# Shaping a minibinder against DnaA

The target is the chromosomal replication initiator DnaA from Algicella marina.

Target sequence: MPEQLVFDLGRRVAMGRSDFIASNCNALALLQVEDWRNWPEGKLVLSGPKGAGKTHLAHVFASLTGAEVVAGADLTAGSLPLDAPALVIEDLDQLPPDSAAVAEEQAFHLHNALRQRRAPLLLTGRTPPSRWPLRLPDLASRLMAATVARIEAPDDRLLAAVMRKQFRDRQVNVPEDALDYLVLQIERSFAAAEEMVARLDAAALRDGRDVTKRFAAEFLRKSA

Starting binder: QYLTLEDVLEIMREQLGPLPDNVVEVVREIYEGLERRGVEDIRDFMEDFTQFVITKARARARQ

The predicted pose of the binder on its target:
Amino acid sequence: MPEQLVFDLGRRVAMGRSDFIASNCNALALLQVEDWRNWPEGKLVLSGPKGAGKTHLAHVFASLTGAEVVAGADLTAGSLPLDAPALVIEDLDQLPPDSAAVAEEQAFHLHNALRQRRAPLLLTGRTPPSRWPLRLPDLASRLMAATVARIEAPDDRLLAAVMRKQFRDRQVNVPEDALDYLVLQIERSFAAAEEMVARLDAAALRDGRDVTKRFAAEFLRKSA
Amino acid sequence: QYLTLEDVLEIMREQLGPLPDNVVEVVREIYEGLERRGVEDIRDFMEDFTQFVITKARARARQ
């Protein structure tokens, strides 16, 4: 099976167990998402860097509300989910330049339709809405008024803890110096941590070796 | 090291002045919700916490 499928399974497990050791900021954002009935003007913006957990919280919102999840870039295609009981629009701050104007108009139509039905709208981006490169003034003004829930990328301690647990779940003993080394080598995201664990476990099994700092360093050099 | 509920209330009183009872109630609810989720210290996101308190207290008052 492709590594992406193994990665997806590990991600779902980590998300369920990450609630136990989630960062302080992301726990507050979760409470804000759960409080969707009280959102001012029926909308909330999740703001945070790539890989911080915006998609995880969007799926939590969808499970609570029945929301459809759409990428902002996809709003230039096909029919719009005007009748959805709730909606997530992801990455509205990263629209392709050639289609941004159309996607913004469609997002504005969706915003108005949901507002009229009093259906909640969740939006995600990497920065607060005041910094989004929106061209449509009517859309920009509505989103600048939205409450912003900030989320943060996992810190080194959390990444190490997630990797330690995933190695332990695979019955692989990994010394702390190897974990410390790996944290410095990966992108600061849960997805990167899960992928690295899976790849090192497979490589160690293939080579009949323990996952030591030396083995991890050799593996990463060969992958460059 | 971590902020207690009373520490949080004191910080908010310093920044906002006296807190009405309904605001104190919202602070307690959110603080306890974070505690149940294993959050030990809110120091680094006090501004976000305060904003959520204000938003929720206003929503409750409009009922």

All structures and binding effects here come from computation, and none is measured.

## The binder's loop and its flanking helices

Q: Is D41E/F45W/F52K predicted to bind better or worse than the starting design?

A: Much worse, and it cannot be placed reliably on the target. In the starting binder, loop residue Asp41 makes a backbone hydrogen bond to target Asn24, nearby Phe45 rests on target Asn24, Cys25 and Leu28, and Phe52 in helix 3 covers target Leu28, Leu31, Gln32 and Asp35. A charged lysine may suit those leucines poorly, but the three substitutions cannot be separated.

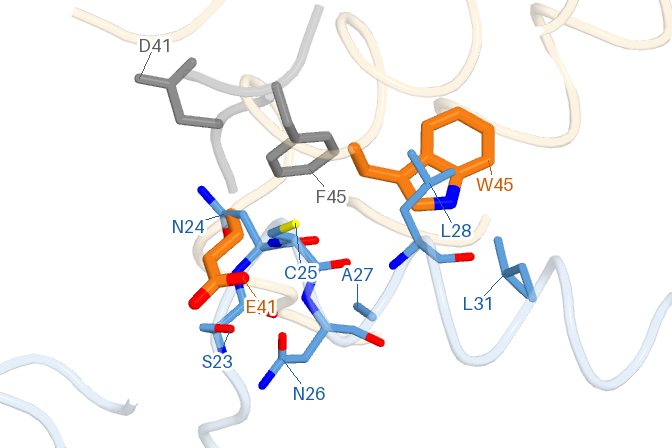
F45W and D41E, overlaid on the earlier pose near target Asn24, Cys25 and Leu28, with old side chains gray, new ones orange and target residues blue. These views use one predicted model apiece and draw its polar contacts as dashes; the text follows the consensus of the predictions, so the two can differ.

Q: Is binding gained or reduced with V39T/A59Q?

A: Sharply reduced, in the prediction, with no dependable pose. Binder Val39, in the loop, lies against target Asn24, and Ala59, in helix 3, against target Asn38. Added polarity or bulk could disturb these fits.

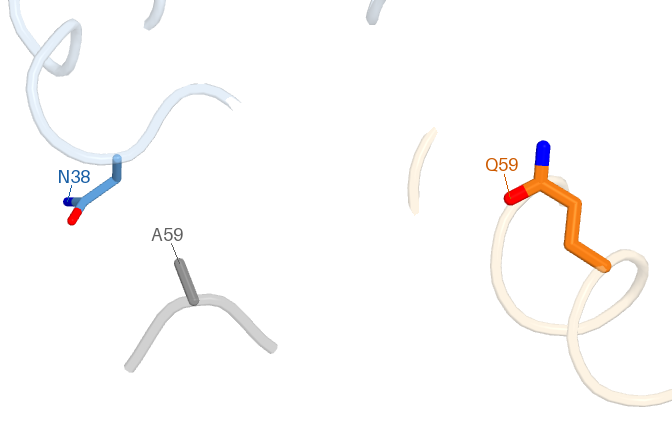
A59Q, overlaid on the earlier pose beside target Asn38.

## Helix 2 and the target's Leu30 and Leu31

Q: How would binding shift if the binder took on R37Y?

A: It is predicted to stay about level. Binder Arg37, in helix 2, leans on target Leu30 and Leu31 and forms a salt bridge with Glu34. Tyrosine keeps the leucine contacts and hydrogen-bonds to Glu34 instead, apparently an even trade. The starting design remains the running best.

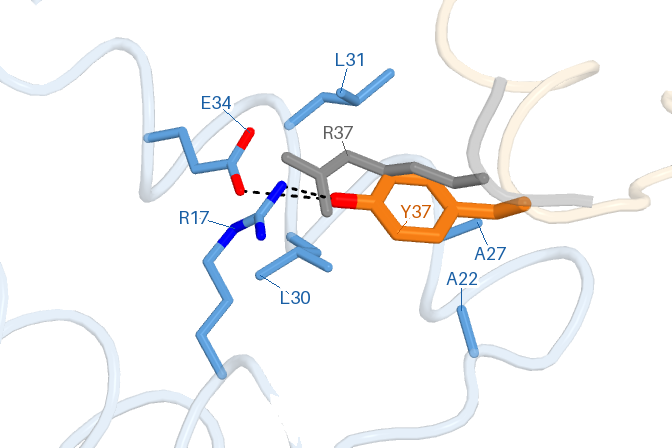
R37Y near target Leu30, Leu31 and Glu34.

Q: How does R37Q change affinity?

A: The model lowers it. Glutamine reaches target Ala22 and Leu31 but gives up Leu30 and Glu34. Binder Val39 also loses target Asn24, and Phe45 loses Cys25. Glutamine probably offers the leucines less nonpolar surface than arginine or tyrosine does.

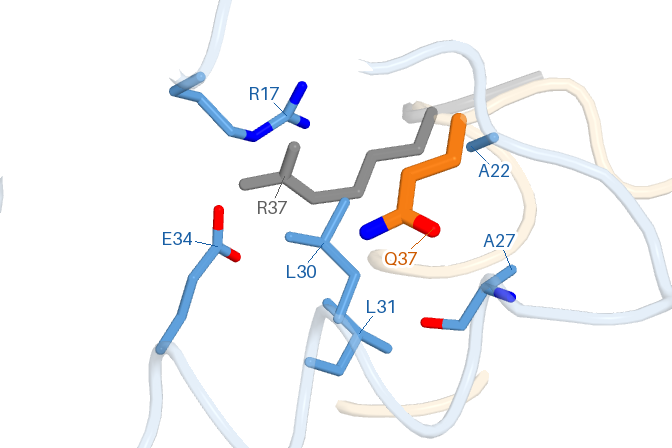
R37Q near target Ala22, Leu30, Leu31 and Glu34.

## Helix 3 and helix 2 along the target surface

Q: If the running best acquires T55I, which way does binding move?

A: Upward, by prediction. Binder Thr55, in helix 3, touches target Pro40, and isoleucine keeps that contact while reaching Thr147. Trading a hydroxyl for more hydrocarbon plausibly suits the nonpolar proline ring. This candidate becomes the running best.

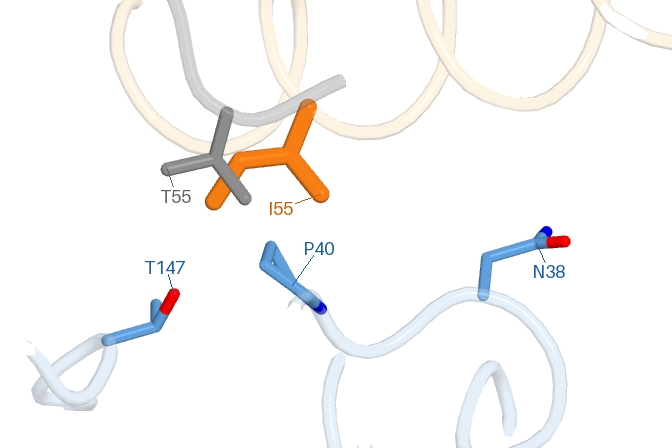
T55I beside target Pro40 and Thr147.

Q: Does G33K/L34I/D48Y leave binding intact?

A: No, predicted binding falls steeply, and no trustworthy pose emerges. In helix 2, binder Gly33 grazes target Leu31, while Leu34 nestles against Ala27, Leu28 and Leu31. Binder Asp48, in helix 3, pairs with target Arg150. The candidate reshapes a hydrophobic contact and removes a salt bridge at once, so the cause is unresolved.

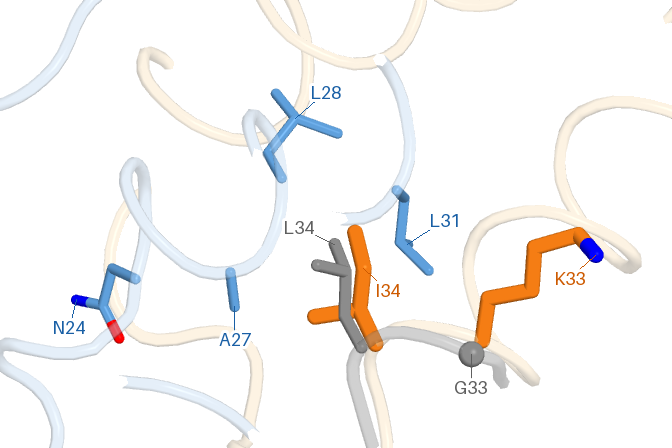
L34I and G33K, overlaid on the earlier pose near target Ala27, Leu28 and Leu31.

Q: Would R37Y/D48Q bind better or worse than the running best?

A: Better, the model says, and both substitutions are carried forward. Binder Tyr37 now hydrogen-bonds to target Arg17 and lies against Arg17, Ala22, Ala27, Leu30 and Leu31. Binder Gln48 gives up the salt bridge but contacts target Leu28, Ala149 and Arg150, hydrogen-bonding to Gln32 and the Arg150 backbone. Binder Phe45 moves from target Asn24 and Leu28 toward Arg150 and Glu152.

Glutamine's longer reach and an amide that both donates and accepts hydrogen bonds may help. R37Y alone was neutral earlier, but D48Q is never tested alone, so the gain belongs to the pair.

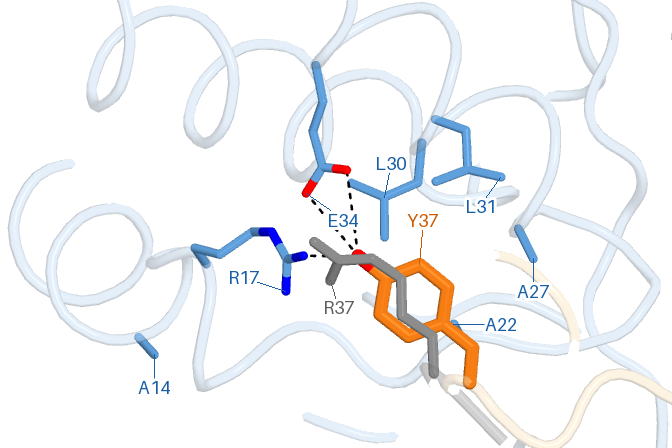
R37Y among target Arg17, Ala22, Ala27, Leu30 and Leu31.

## Helix 2 and the adjoining loop

Q: Is binding gained or reduced with Y31A?

A: The prediction is reduced binding. Neither tyrosine nor alanine at this helix 2 position keeps a steady hold on the target, so direct contacts do not explain it. Binder Tyr37 loses its packing against target Arg17 and Leu31, and Phe45 slips from Arg150 back to Asn24 and Leu28. Binder Tyr31 may support the fold that positions them.

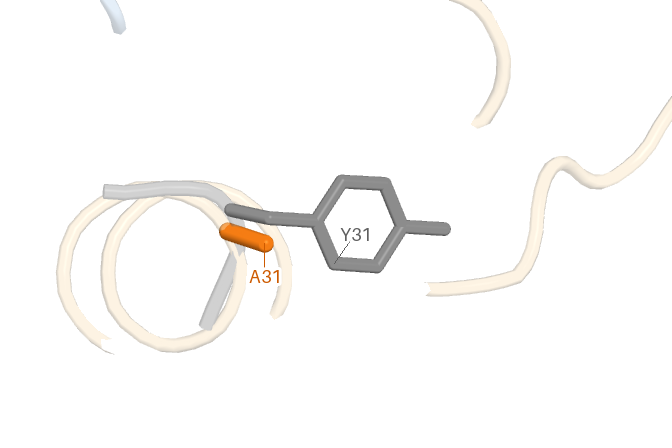
Y31A, with no target residue near enough to draw.

Q: How would binding shift with Y37V/V39L?

A: It is expected to weaken greatly. The binder changes pose, and Val37 merely brushes target Ala161, abandoning tyrosine's contacts. Binder position 39 leaves target Ser23, Asn24 and Ala27 for Ile21. Valine lacks tyrosine's reach and hydroxyl, though the larger leucine could also be responsible.

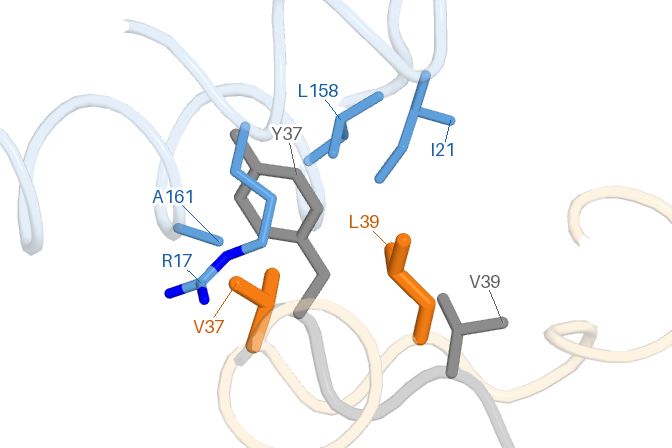
Y37V and V39L, with the old binder overlaid on the new pose, near target Arg17, Ile21 and Ala161.

Q: How does L34Y/K56T change affinity?

A: Computed affinity drops heavily, and the pose becomes uncertain. Tyrosine may be too bulky where binder Leu34 meets target Ala27, Leu28 and Leu31. Threonine, meanwhile, cannot reproduce the salt bridge from binder Lys56, in helix 3, to target Asp35.

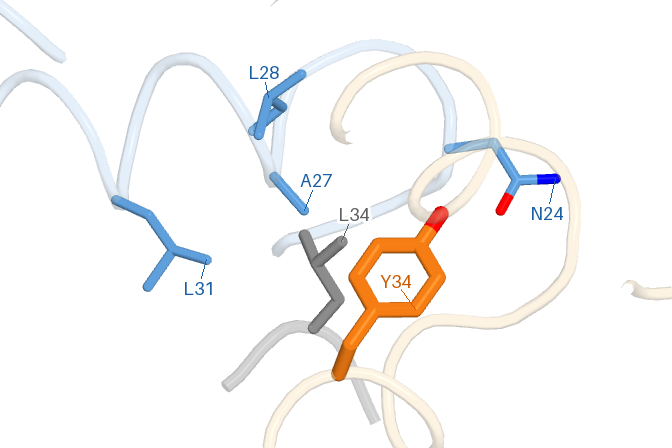
L34Y, overlaid on the earlier pose near target Ala27, Leu28 and Leu31.

Q: If the running best acquires L34D/E40V/F45V, which way does binding move?

A: Far downward in the model, which finds no convincing placement. Aspartate puts a charge into binder Leu34's hydrophobic site, and valine removes the Phe45 ring from target Cys25, Arg150 and Glu152. Binder Glu40, whose backbone bonds to target Asn24, changes too, so no single cause stands out.

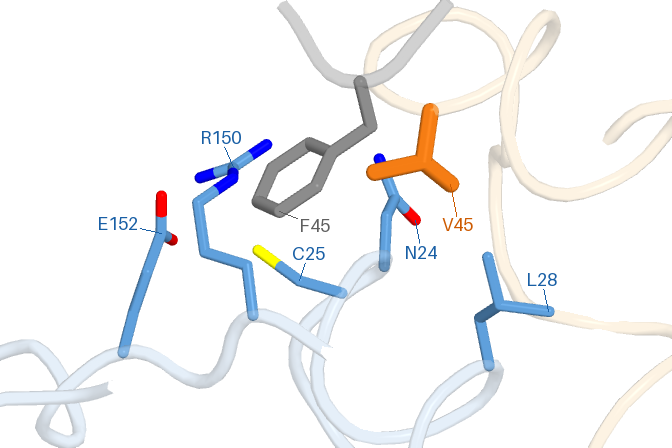
F45V near target Cys25, Arg150 and Glu152.

Q: Does D21P/G33L/E40D leave binding intact?

A: Yes, and it is predicted to improve it, making this the running best. Binder Asp40 keeps the backbone hydrogen bond to target Asn24, bonds further to that residue, and forms a salt bridge with Arg157. Its shorter side chain may position the charge better. Binder Leu33 rests on target Leu31, which glycine only grazed, while position 21 in helix 2 has no lasting target contact before or after.

Some packing is lost: binder Leu34 with target Leu28, Tyr37 with Arg17, and Ile55 with Thr147. No substitution can be credited separately.

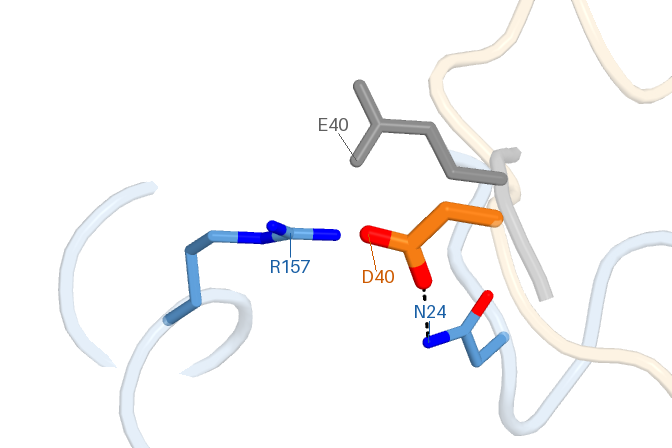
E40D beside target Asn24 and Arg157.

## Around the target's Asn24 and Ala27

Q: Would D40P/K56L bind better or worse than the running best?

A: Far worse, by prediction. Proline has neither a carboxylate nor a backbone NH, and binder position 40 lets go of target Asn24 and Arg157. Binder Leu56 only skims target Asp35 and Asn38, without lysine's salt bridge. Binder Tyr37 also loses target Leu30, and Phe45 retreats from Arg150 and Glu152 to Asn24 and Leu28.

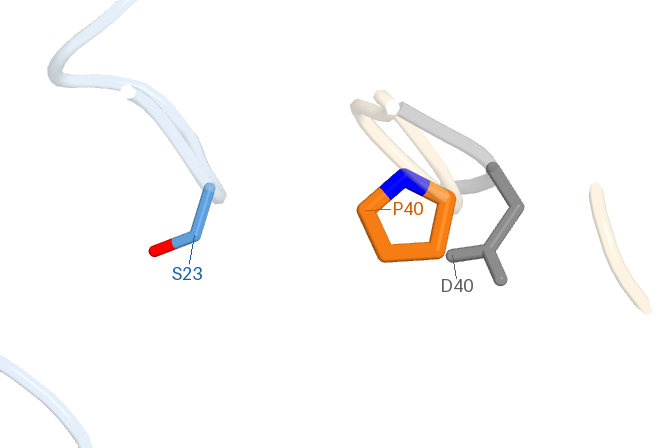
D40P, with the old binder overlaid on the new pose, near target Ser23.

Q: Is binding gained or reduced with L34V/D40N/F45E?

A: Modelled binding is greatly reduced. Binder Val34 hardly reaches target Ala27 and Leu31, and neutral Asn40 loses the Arg157 salt bridge and just grazes Asn24. Binder Glu45 contacts target Cys25 and Leu28 but leaves Arg150 and Glu152. The backbone hydrogen bond from binder Asp44 to target Arg150 also disappears.

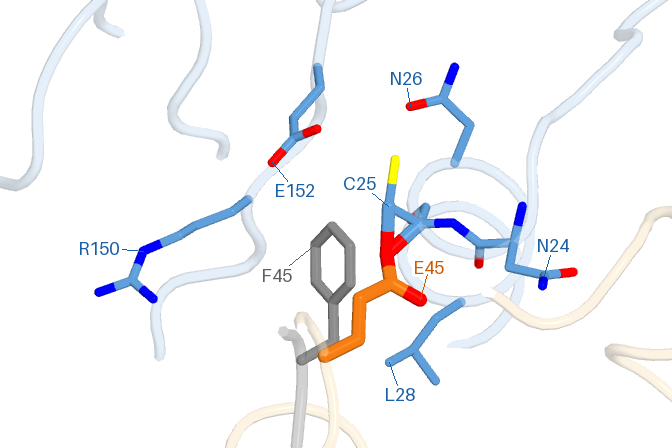
F45E near target Cys25, Leu28, Arg150 and Glu152.

Q: How would binding shift with L34V alone?

A: It is predicted to weaken severely. Binder Val34 makes no sustained target contact, and the pose moves. Binder Tyr37 loses target Arg17 and Ala22, and Val39 loses Asn24. Leucine's length and shape seem to seat helix 2, which fits the losses in every candidate that replaces it.

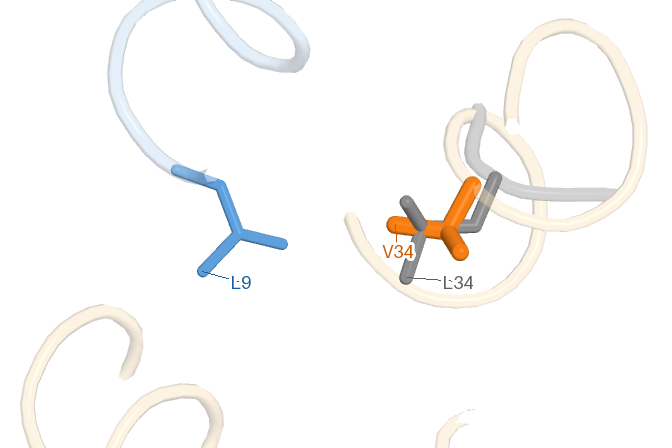
L34V, with the old binder overlaid on the new pose, near target Leu9.

## The binder's aromatic side chains

Q: How does D40N/F49I/F52M change affinity?

A: It lowers predicted affinity sharply, leaving no reliable pose. In helix 3, binder Phe49 and Phe52 both cover target Leu28, and Phe52 extends to Leu31, Gln32 and Asp35. Their replacements are hydrophobic but lack broad, flat rings. Binder position 40 also loses its charge, so the rings' share is unknown.

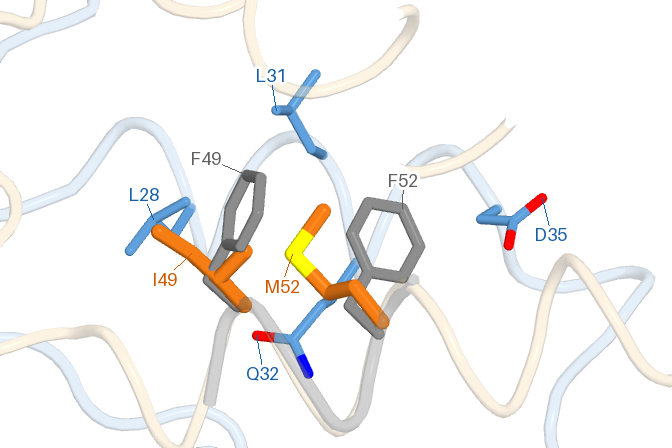
F52M and F49I near target Leu28, Leu31, Gln32 and Asp35.

Q: If the running best acquires Y37M/Q51D, which way does binding move?

A: Steeply downward in the prediction, with the placement in doubt. Methionine cannot match binder Tyr37's hydrogen bond to target Arg17. Aspartate adds charge where binder Gln51, in helix 3, lightly touches target Thr147 and Val148. Either could matter.

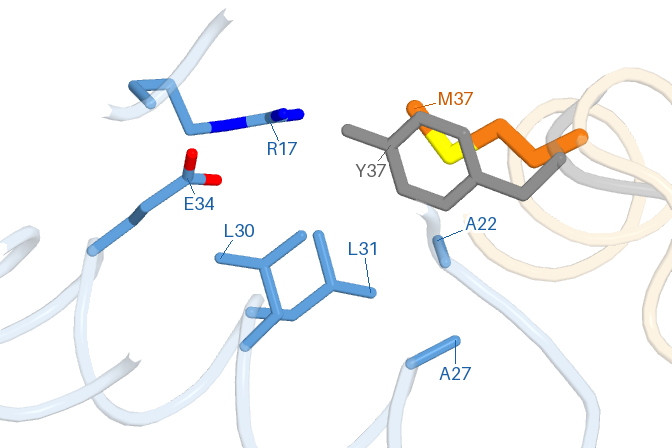
Y37M, overlaid on the earlier pose near target Arg17, Leu30 and Leu31.

Q: Does Y37M/D44R/F52Q leave binding intact?

A: No, the model predicts a large loss and no secure pose. The binder gives up the Tyr37 and Phe52 rings, which both face target leucines. It also reverses the charge of loop residue Asp44, whose backbone bonds to target Arg150, possibly introducing repulsion.

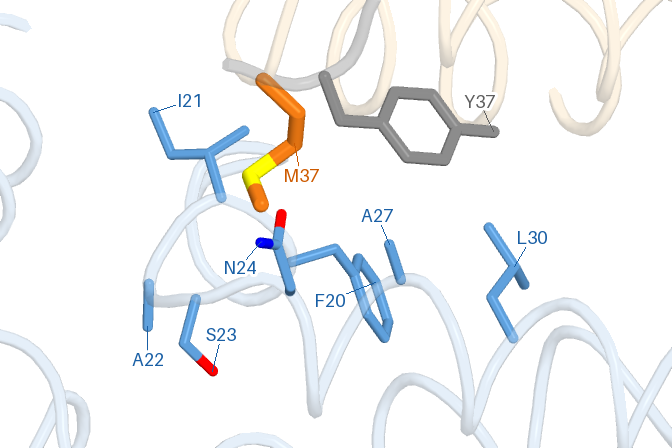
Y37M near target Ala22, Ala27 and Leu30.

## What the target favors

The best design overall carries D21P/G33L/R37Y/E40D/D48Q/T55I. It is predicted to bind far better than the start, with a confidently modelled interface.

Final binder: QYLTLEDVLEIMREQLGPLPPNVVEVVREIYELLERYGVDDIRDFMEQFTQFVIIKARARARQ

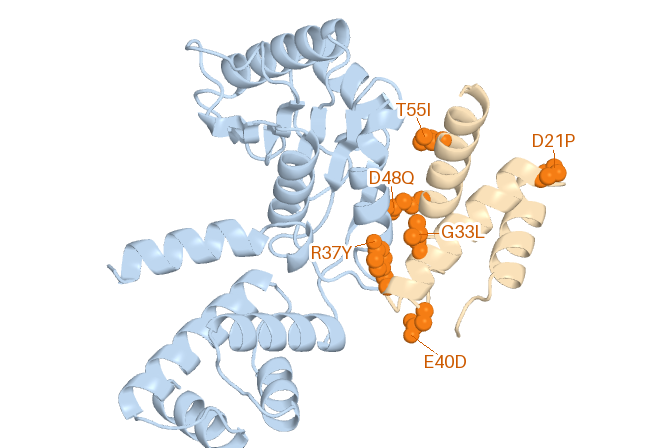
The final complex, with the target pale blue, the binder pale orange and side chains that differ from the start as orange spheres.

The predictions favor hydrophobic cover over the target's Ala27, Leu28, Leu30 and Leu31, supplied by binder Leu33, Leu34, Tyr37, Phe49 and Phe52. Leu34 has the clearest support, since valine alone causes a large predicted loss. Binder Ile55 suits target Pro40, Val39 lies against Ser23 and Asn24, and Phe45 spans Cys25, Arg150 and Glu152.

Around this core, the predictions favor well-placed polar groups: binder Tyr37 for target Arg17, Asp40 for Asn24 and Arg157, Gln48 for Gln32 and the Arg150 backbone, and Lys56 for Asp35. Most of these preferences rest on combined substitutions.

The predictions argue against shortening binder Leu34, putting glutamine at position 37, or trimming Tyr31 to alanine, even though it has no steady target contact. Candidates that replace the interface phenylalanines or remove the charges at binder positions 40 and 56 also fare poorly, although always alongside other changes.